A tryptophan on one helix of a bacterial winged helix-turn-helix transcriptional regulator marks the site targeted here, a stretch of aromatic and aliphatic side chains interspersed with charges. The binder is a helical miniprotein of 70 residues.

Target sequence: MHGFQVISDPVRRRIIEILAEGEASAGDVGQIIGEEFQLSQPGVSQHLKVLRDNGFVAVRADGARRLYRIVPGPLREIDNWLERYRALWEKPLSALGEELRRSRPHADEDQPGHPAT

Starting binder sequence: SLEELKAKVRAMILITLVKIAHETDPDRKKKREEGLALEQAMVAAETPEEFEKLMRRMERAAEEFKEANQ

Co-folded model of the target and the binder:
Amino acid sequence: MHGFQVISDPVRRRIIEILAEGEASAGDVGQIIGEEFQLSQPGVSQHLKVLRDNGFVAVRADGARRLYRIVPGPLREIDNWLERYRALWEKPLSALGEELRRSRPHADEDQPGHPAT
Amino acid sequence: SLEELKAKVRAMILITLVKIAHETDPDRKKKREEGLALEQAMVAAETPEEFEKLMRRMERAAEEFKEANQ
Repeated sequence: MHGFQVISDPVRRRIIEILAEGEASAGDVGQIIGEEFQLSQPGVSQHLKVLRDNGFVAVRADGARRLYRIVPGPLREIDNWLERYRALWEKPLSALGEELRRSRPHADEDQPGHPAT
Repeated sequence: SLEELKAKVRAMILITLVKIAHETDPDRKKKREEGLALEQAMVAAETPEEFEKLMRRMERAAEEFKEANQ
């Protein structure tokens, strides 16, 4: 899963926001996220697993608790990638809109051997 | 599309929030919070024209931020 796709999910963005303020247990994250998004504890745990498997968070044991924290690298990589788009913002919106229309999303990449048109 | 541009701005918002959380200089933190407000307004924009006007404001604020912190 590409890093931008990982943080395109609103639940995972919210988890990162929570952890930006400091370490938190899965239970603390689960309570906040479960209430805000009406998700079960297994649903929240799955989002935490996606974040951890993609390197956005790390976990350490703290007695009987597991504490999650942000790992800065993947967000830094996305920020660097977005800097390229910030440079494009100097162009007129019509030109930017045309560029986005030509840059079709993953649909073209999901058709093996099909050239971009 | 406007929604694809907003998706990128939502990623920028997240990154700005993380930077604010770790910013130790009060003047830089205030400027980052001002940038956050502009980014949030861009996501709320209802038309591409409104989005573009906010985008240009954000570009000017970013230039001022670089100059003020030189």

All structures and outcomes here are computed predictions, untested by experiment. Each design adds one binder mutation to the reference, the best design so far.

What does L5M do in the binder's first helix, where Leu5 rests against target Leu96 and Leu100?

Prediction: Binding is predicted to be much weaker, and no reliable pose emerges. Flexible methionine may fit these leucines less well, though the contacts do not establish a cause.

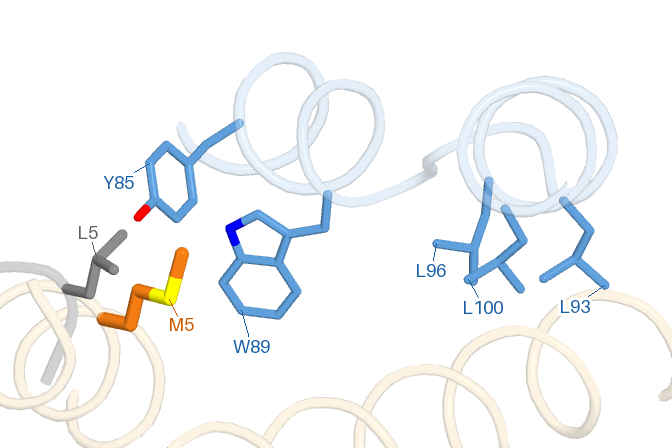
L5M, with the old side chain gray, the new one orange, and target residues including Leu96 and Leu100 blue. These views use one predicted model apiece and draw its polar contacts as dashes; a bond that most other predictions lack is treated as absent in the text.

How does A11F fare, given that binder Ala11 lies against target Phe4?

Prediction: This design is far inferior by the score. Its placement is uncertain, perhaps because a phenyl ring cannot fit where a methyl group meets Phe4.

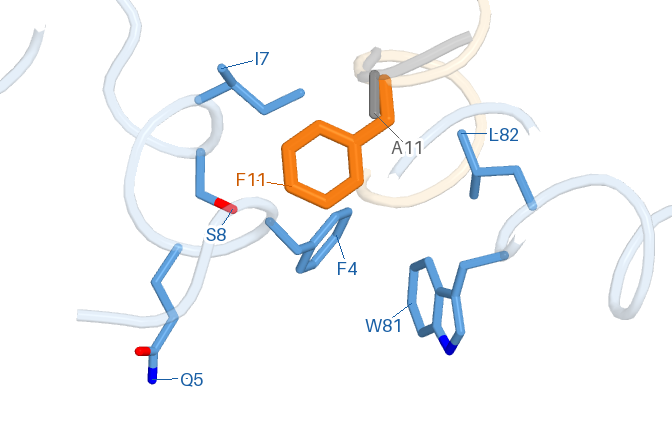
A11F overlaid on the reference pose, near target Phe4, Ile7 and Leu82.

Binder His22 only grazes target Ala20. What follows from H22L?

Prediction: The mutation is predicted to be strongly deleterious, leaving no dependable pose. So slight a contact does not explain the loss.

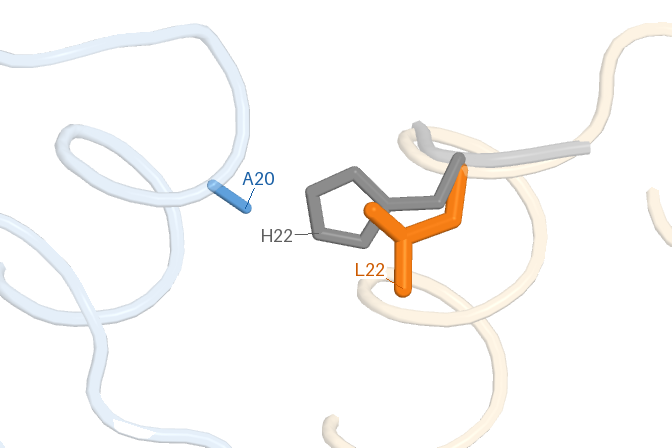
H22L overlaid on the reference pose, beside target Ala20.

What about M55I in the third helix, where binder Met55 leans on target Trp89?

Prediction: It is predicted to destabilize the complex greatly. No clear binding mode remains, possibly because isoleucine branches next to the backbone and fits poorly against the indole ring.

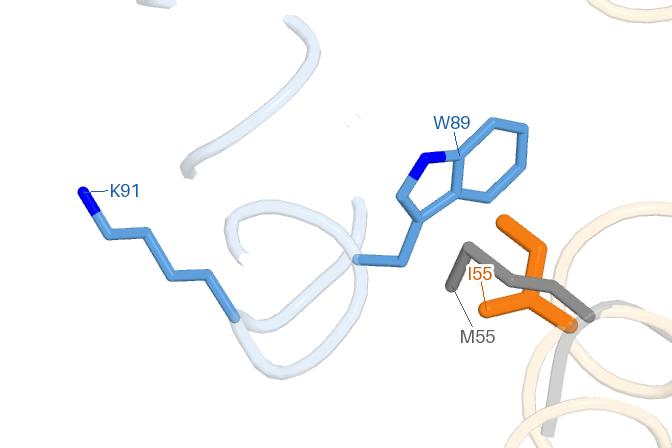
M55I overlaid on the reference pose, with target Trp89 and Lys91.

Binder Arg10 lies along target Arg13, another positive charge. What happens with R10D?

Prediction: Predicted binding is far weaker, and the binder cannot be placed reliably. Although the charges now complement each other, short aspartate may lose the packing that arginine's long chain supplies.

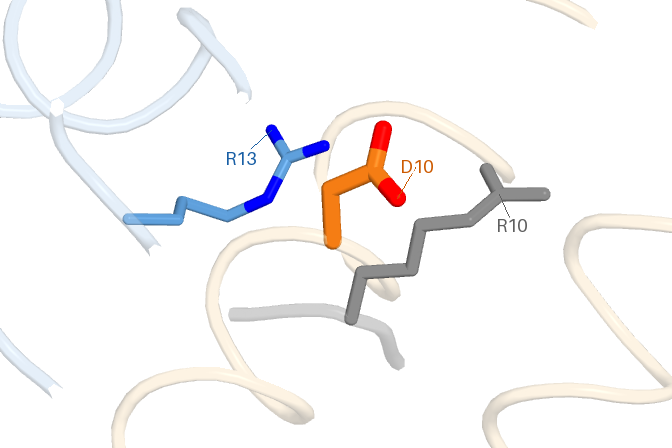
R10D beside target Arg13.

What is the effect of L17F, where binder Leu17 touches target Glu17?

Prediction: The change is predicted to impair binding severely. The pose is unresolved, but a bulky aromatic ring seems a poor partner for a carboxylate.

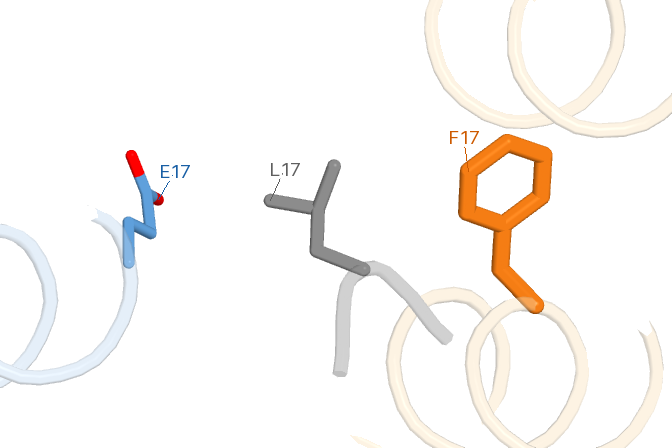
L17F overlaid on the reference pose, next to target Glu17.

Binder Glu59, in the third helix, brushes target Trp89 and Glu90. How does E59S compare?

Prediction: It is superior by the score and becomes the reference. Ser59 settles against Trp89, and removing a negative charge near Glu90 probably eases repulsion.

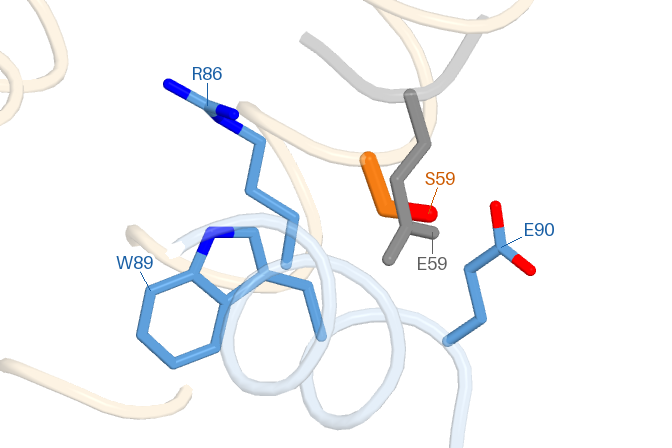
E59S with target Arg86, Trp89 and Glu90.

Next door, binder Met58 makes no consistent target contact. What does M58V do?

Prediction: A large loss of binding is predicted, with no trustworthy pose. The contacts offer no explanation, though valine's low helix propensity may contribute.

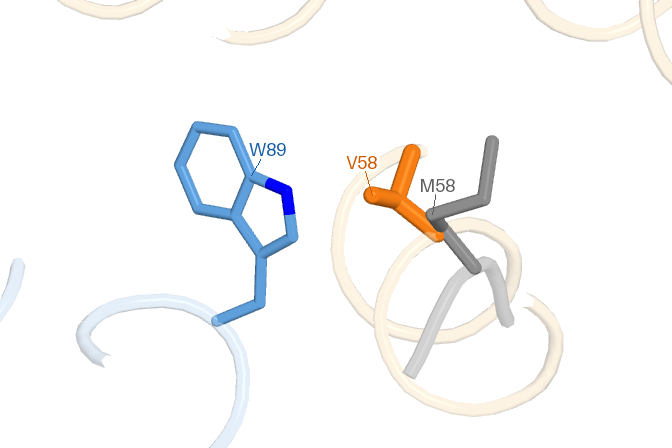
M58V overlaid on the reference pose, near target Trp89.

In the current reference, binder Leu5 touches target Leu100. What comes of L5D?

Prediction: Predicted binding is stronger, so L5D joins E59S in the reference. The pose shifts, and Asp5 forms a hydrogen bond with target Tyr85. Either the bond or the repositioning could underlie the gain.

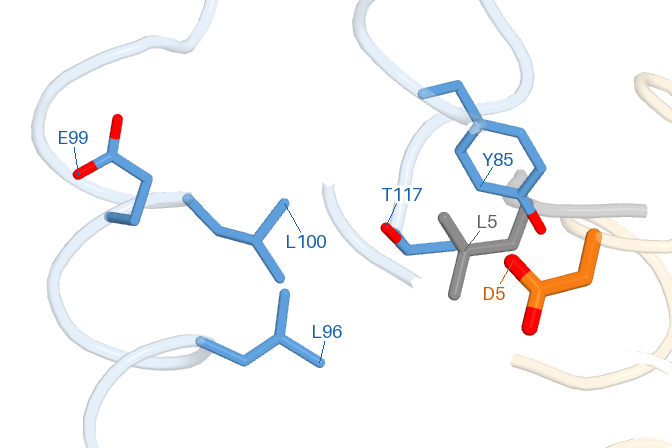
L5D with target residues including Tyr85, Leu96 and Leu100.

Binder Leu14 nestles among target Ile7, Arg13 and Ile16. How does L14P fare?

Prediction: This mutation is predicted to be highly deleterious, and no credible pose is found. Proline lacks a backbone amide hydrogen, so it probably distorts the middle of the first helix while also giving up leucine's packing.

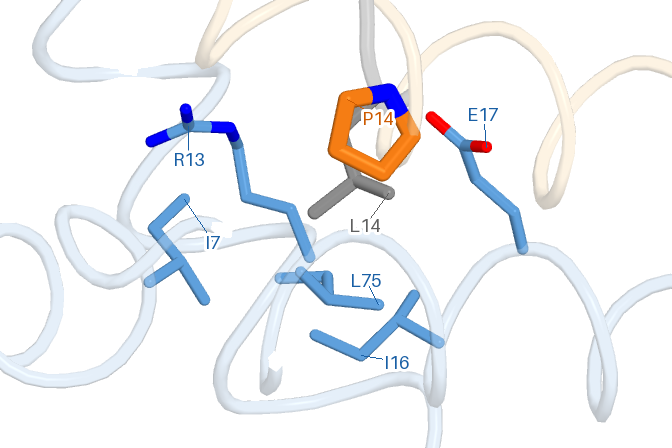
L14P among target Ile7, Arg13 and Ile16.

What if binder Leu17, still against target Glu17, changes through L17K?

Prediction: The mutation is predicted to improve binding and is carried forward. Lys17 keeps the packing and adds a salt bridge to Glu17, a likely advantage that neither leucine nor phenylalanine can offer.

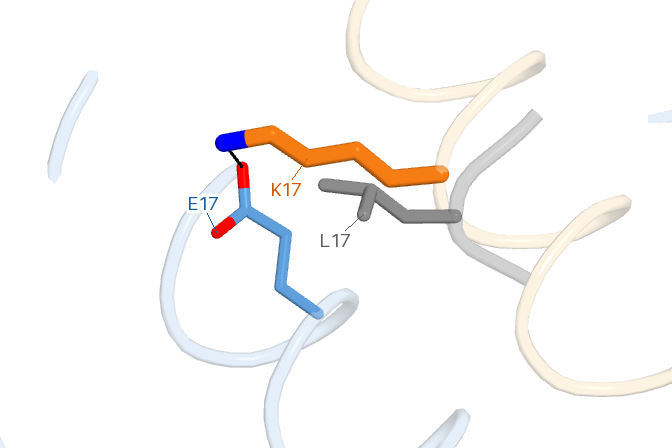
L17K beside target Glu17.

How does M55L affect the spot where binder Met55 meets target Trp89?

Prediction: It is predicted to be neutral, and the reference keeps methionine. Leu55 still touches Trp89, as binder Val9 now does, while binder Met12 loses target Tyr85. Set beside the earlier isoleucine design, this suggests that shape matters as well as hydrophobicity.

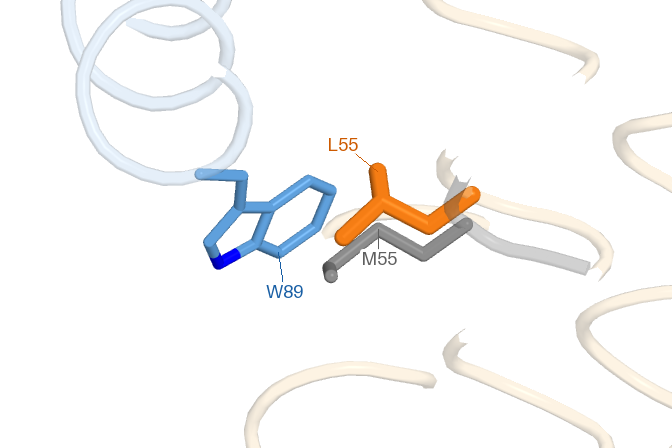
M55L against target Trp89.

Binder Arg56, in the third helix, has no lasting contact with the target. What does R56M bring?

Prediction: The two designs are about level by the score, so Arg56 stays. Met56 also stays clear of the target, which may explain the tolerance, although binder Met12 again loses target Tyr85.

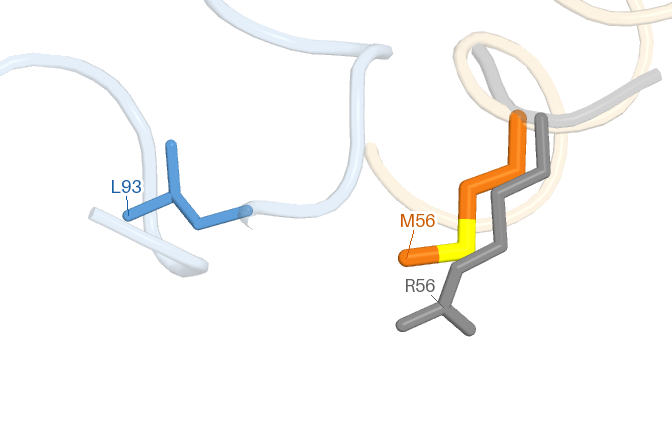
R56M with target Leu93.

What happens with L14W, where binder Leu14 meets target Ile7, Arg13 and Ile16?

Prediction: Predicted binding is much weaker. Trp14 keeps those partners, reaches target Leu75 and Glu17, and hydrogen-bonds to the latter, while binder His22 gains packing against target Ala20. However, binder Lys8 loses target Phe4 and Leu82, and the charge of binder Arg10 moves away from target Arg13. The large ring may lever the helix out of its seat, a cost the added contacts do not repay.

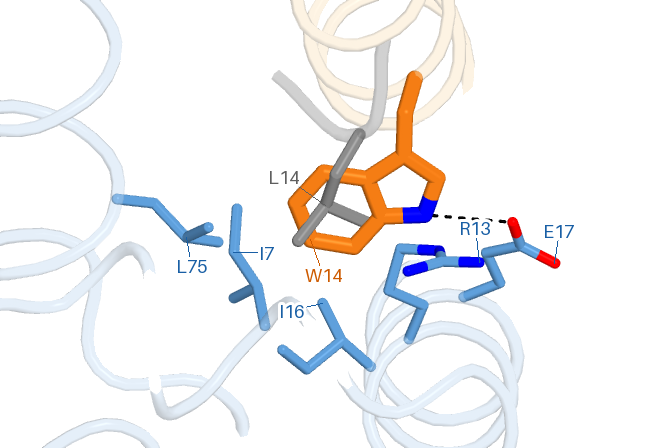
L14W with target Ile7, Arg13, Ile16, Glu17 and Leu75.

Binder Asp5 hydrogen-bonds to target Tyr85. What is the effect of D5N?

Prediction: Predicted binding is essentially unchanged, and Asp5 is retained. Asn5 also bonds to Tyr85, suggesting that the negative charge is dispensable.

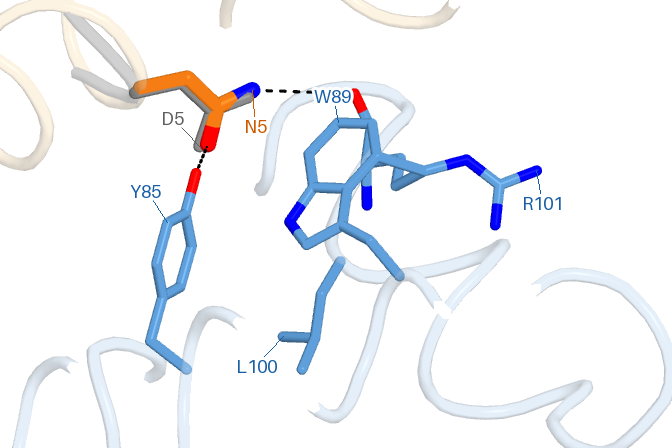
D5N near target Tyr85 and Trp89, with the reference overlaid on the new pose.

Binder Ile15 sits against target Ile78 and Asp79. How does I15Q compare?

Prediction: By the score, it is far inferior. Gln15 touches target Leu75 and Asp79 and hydrogen-bonds to the Leu75 backbone, but leaves Ile78. Target Leu82 meanwhile trades binder Lys8 for Ala11. The polar bond apparently cannot replace the hydrophobic fit.

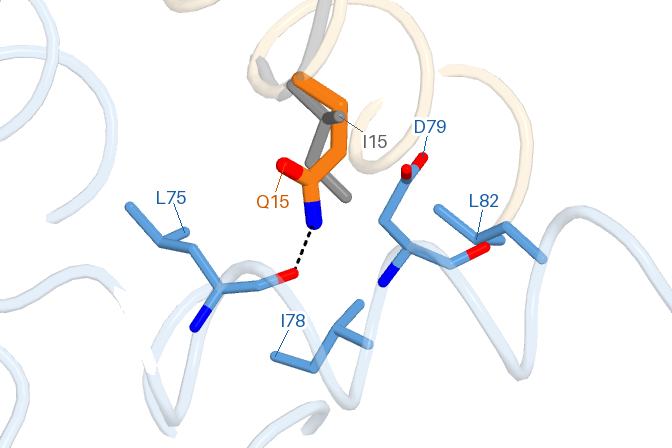
I15Q with target Leu75, Ile78, Asp79 and Leu82.

What does D5P do where binder Asp5 makes its hydrogen bond to target Tyr85?

Prediction: The mutation is predicted to be neutral, and the reference stands. Pro5 only skims Tyr85, so the hydrogen bond seems unnecessary too, and the gain from L5D may owe more to replacing leucine and shifting the pose. Proline is probably easier to accommodate near the start of the helix than at position 14.

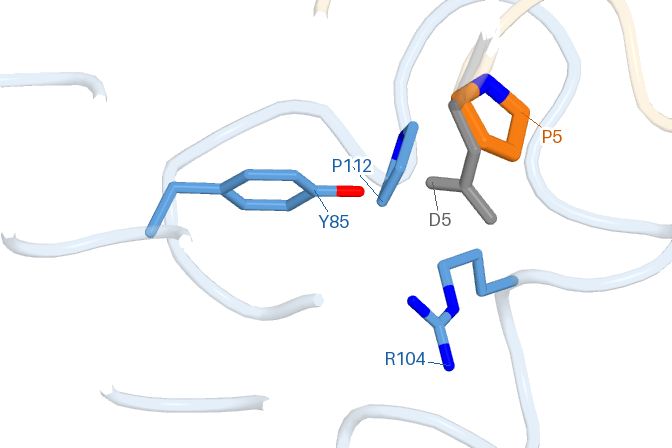
D5P near target Tyr85, with the reference overlaid on the new pose.

The best design overall is L5D/L17K/E59S, whose predicted binding is far stronger than that of the start and whose interface is modelled with confidence.

Final binder sequence: SLEEDKAKVRAMILITKVKIAHETDPDRKKKREEGLALEQAMVAAETPEEFEKLMRRMSRAAEEFKEANQ

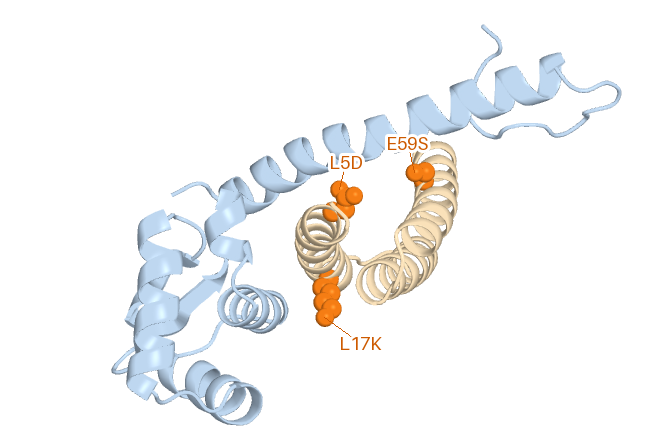
The final complex, with the target pale blue, the binder pale orange and the side chains of L5D/L17K/E59S as orange spheres.

What does this target want from a binder? The predictions favor a first helix that fits closely along the target's hydrophobic surface. Binder Lys8 and a small Ala11 cover target Phe4, Met12 spans target Leu82 to Trp89, and aliphatic Leu14 and Ile15 meet target Ile7, Ile16 and Ile78. Binder Lys17 and Lys19 pair with target Glu17 and Asp79, while methionines at binder positions 42, 55 and 58 gather around target Trp89, with leucine an acceptable alternative at 55.

They also favor a compact residue at binder position 5 (aspartate, asparagine or proline) and serine over glutamate at 59. They argue against large aromatic rings at 11, 14 and 17, proline at 14, glutamine at 15, and branching next to the backbone at 55 and 58. Binder Arg10 and His22 are also worth keeping, since the one replacement tried for each sharply weakens predicted binding.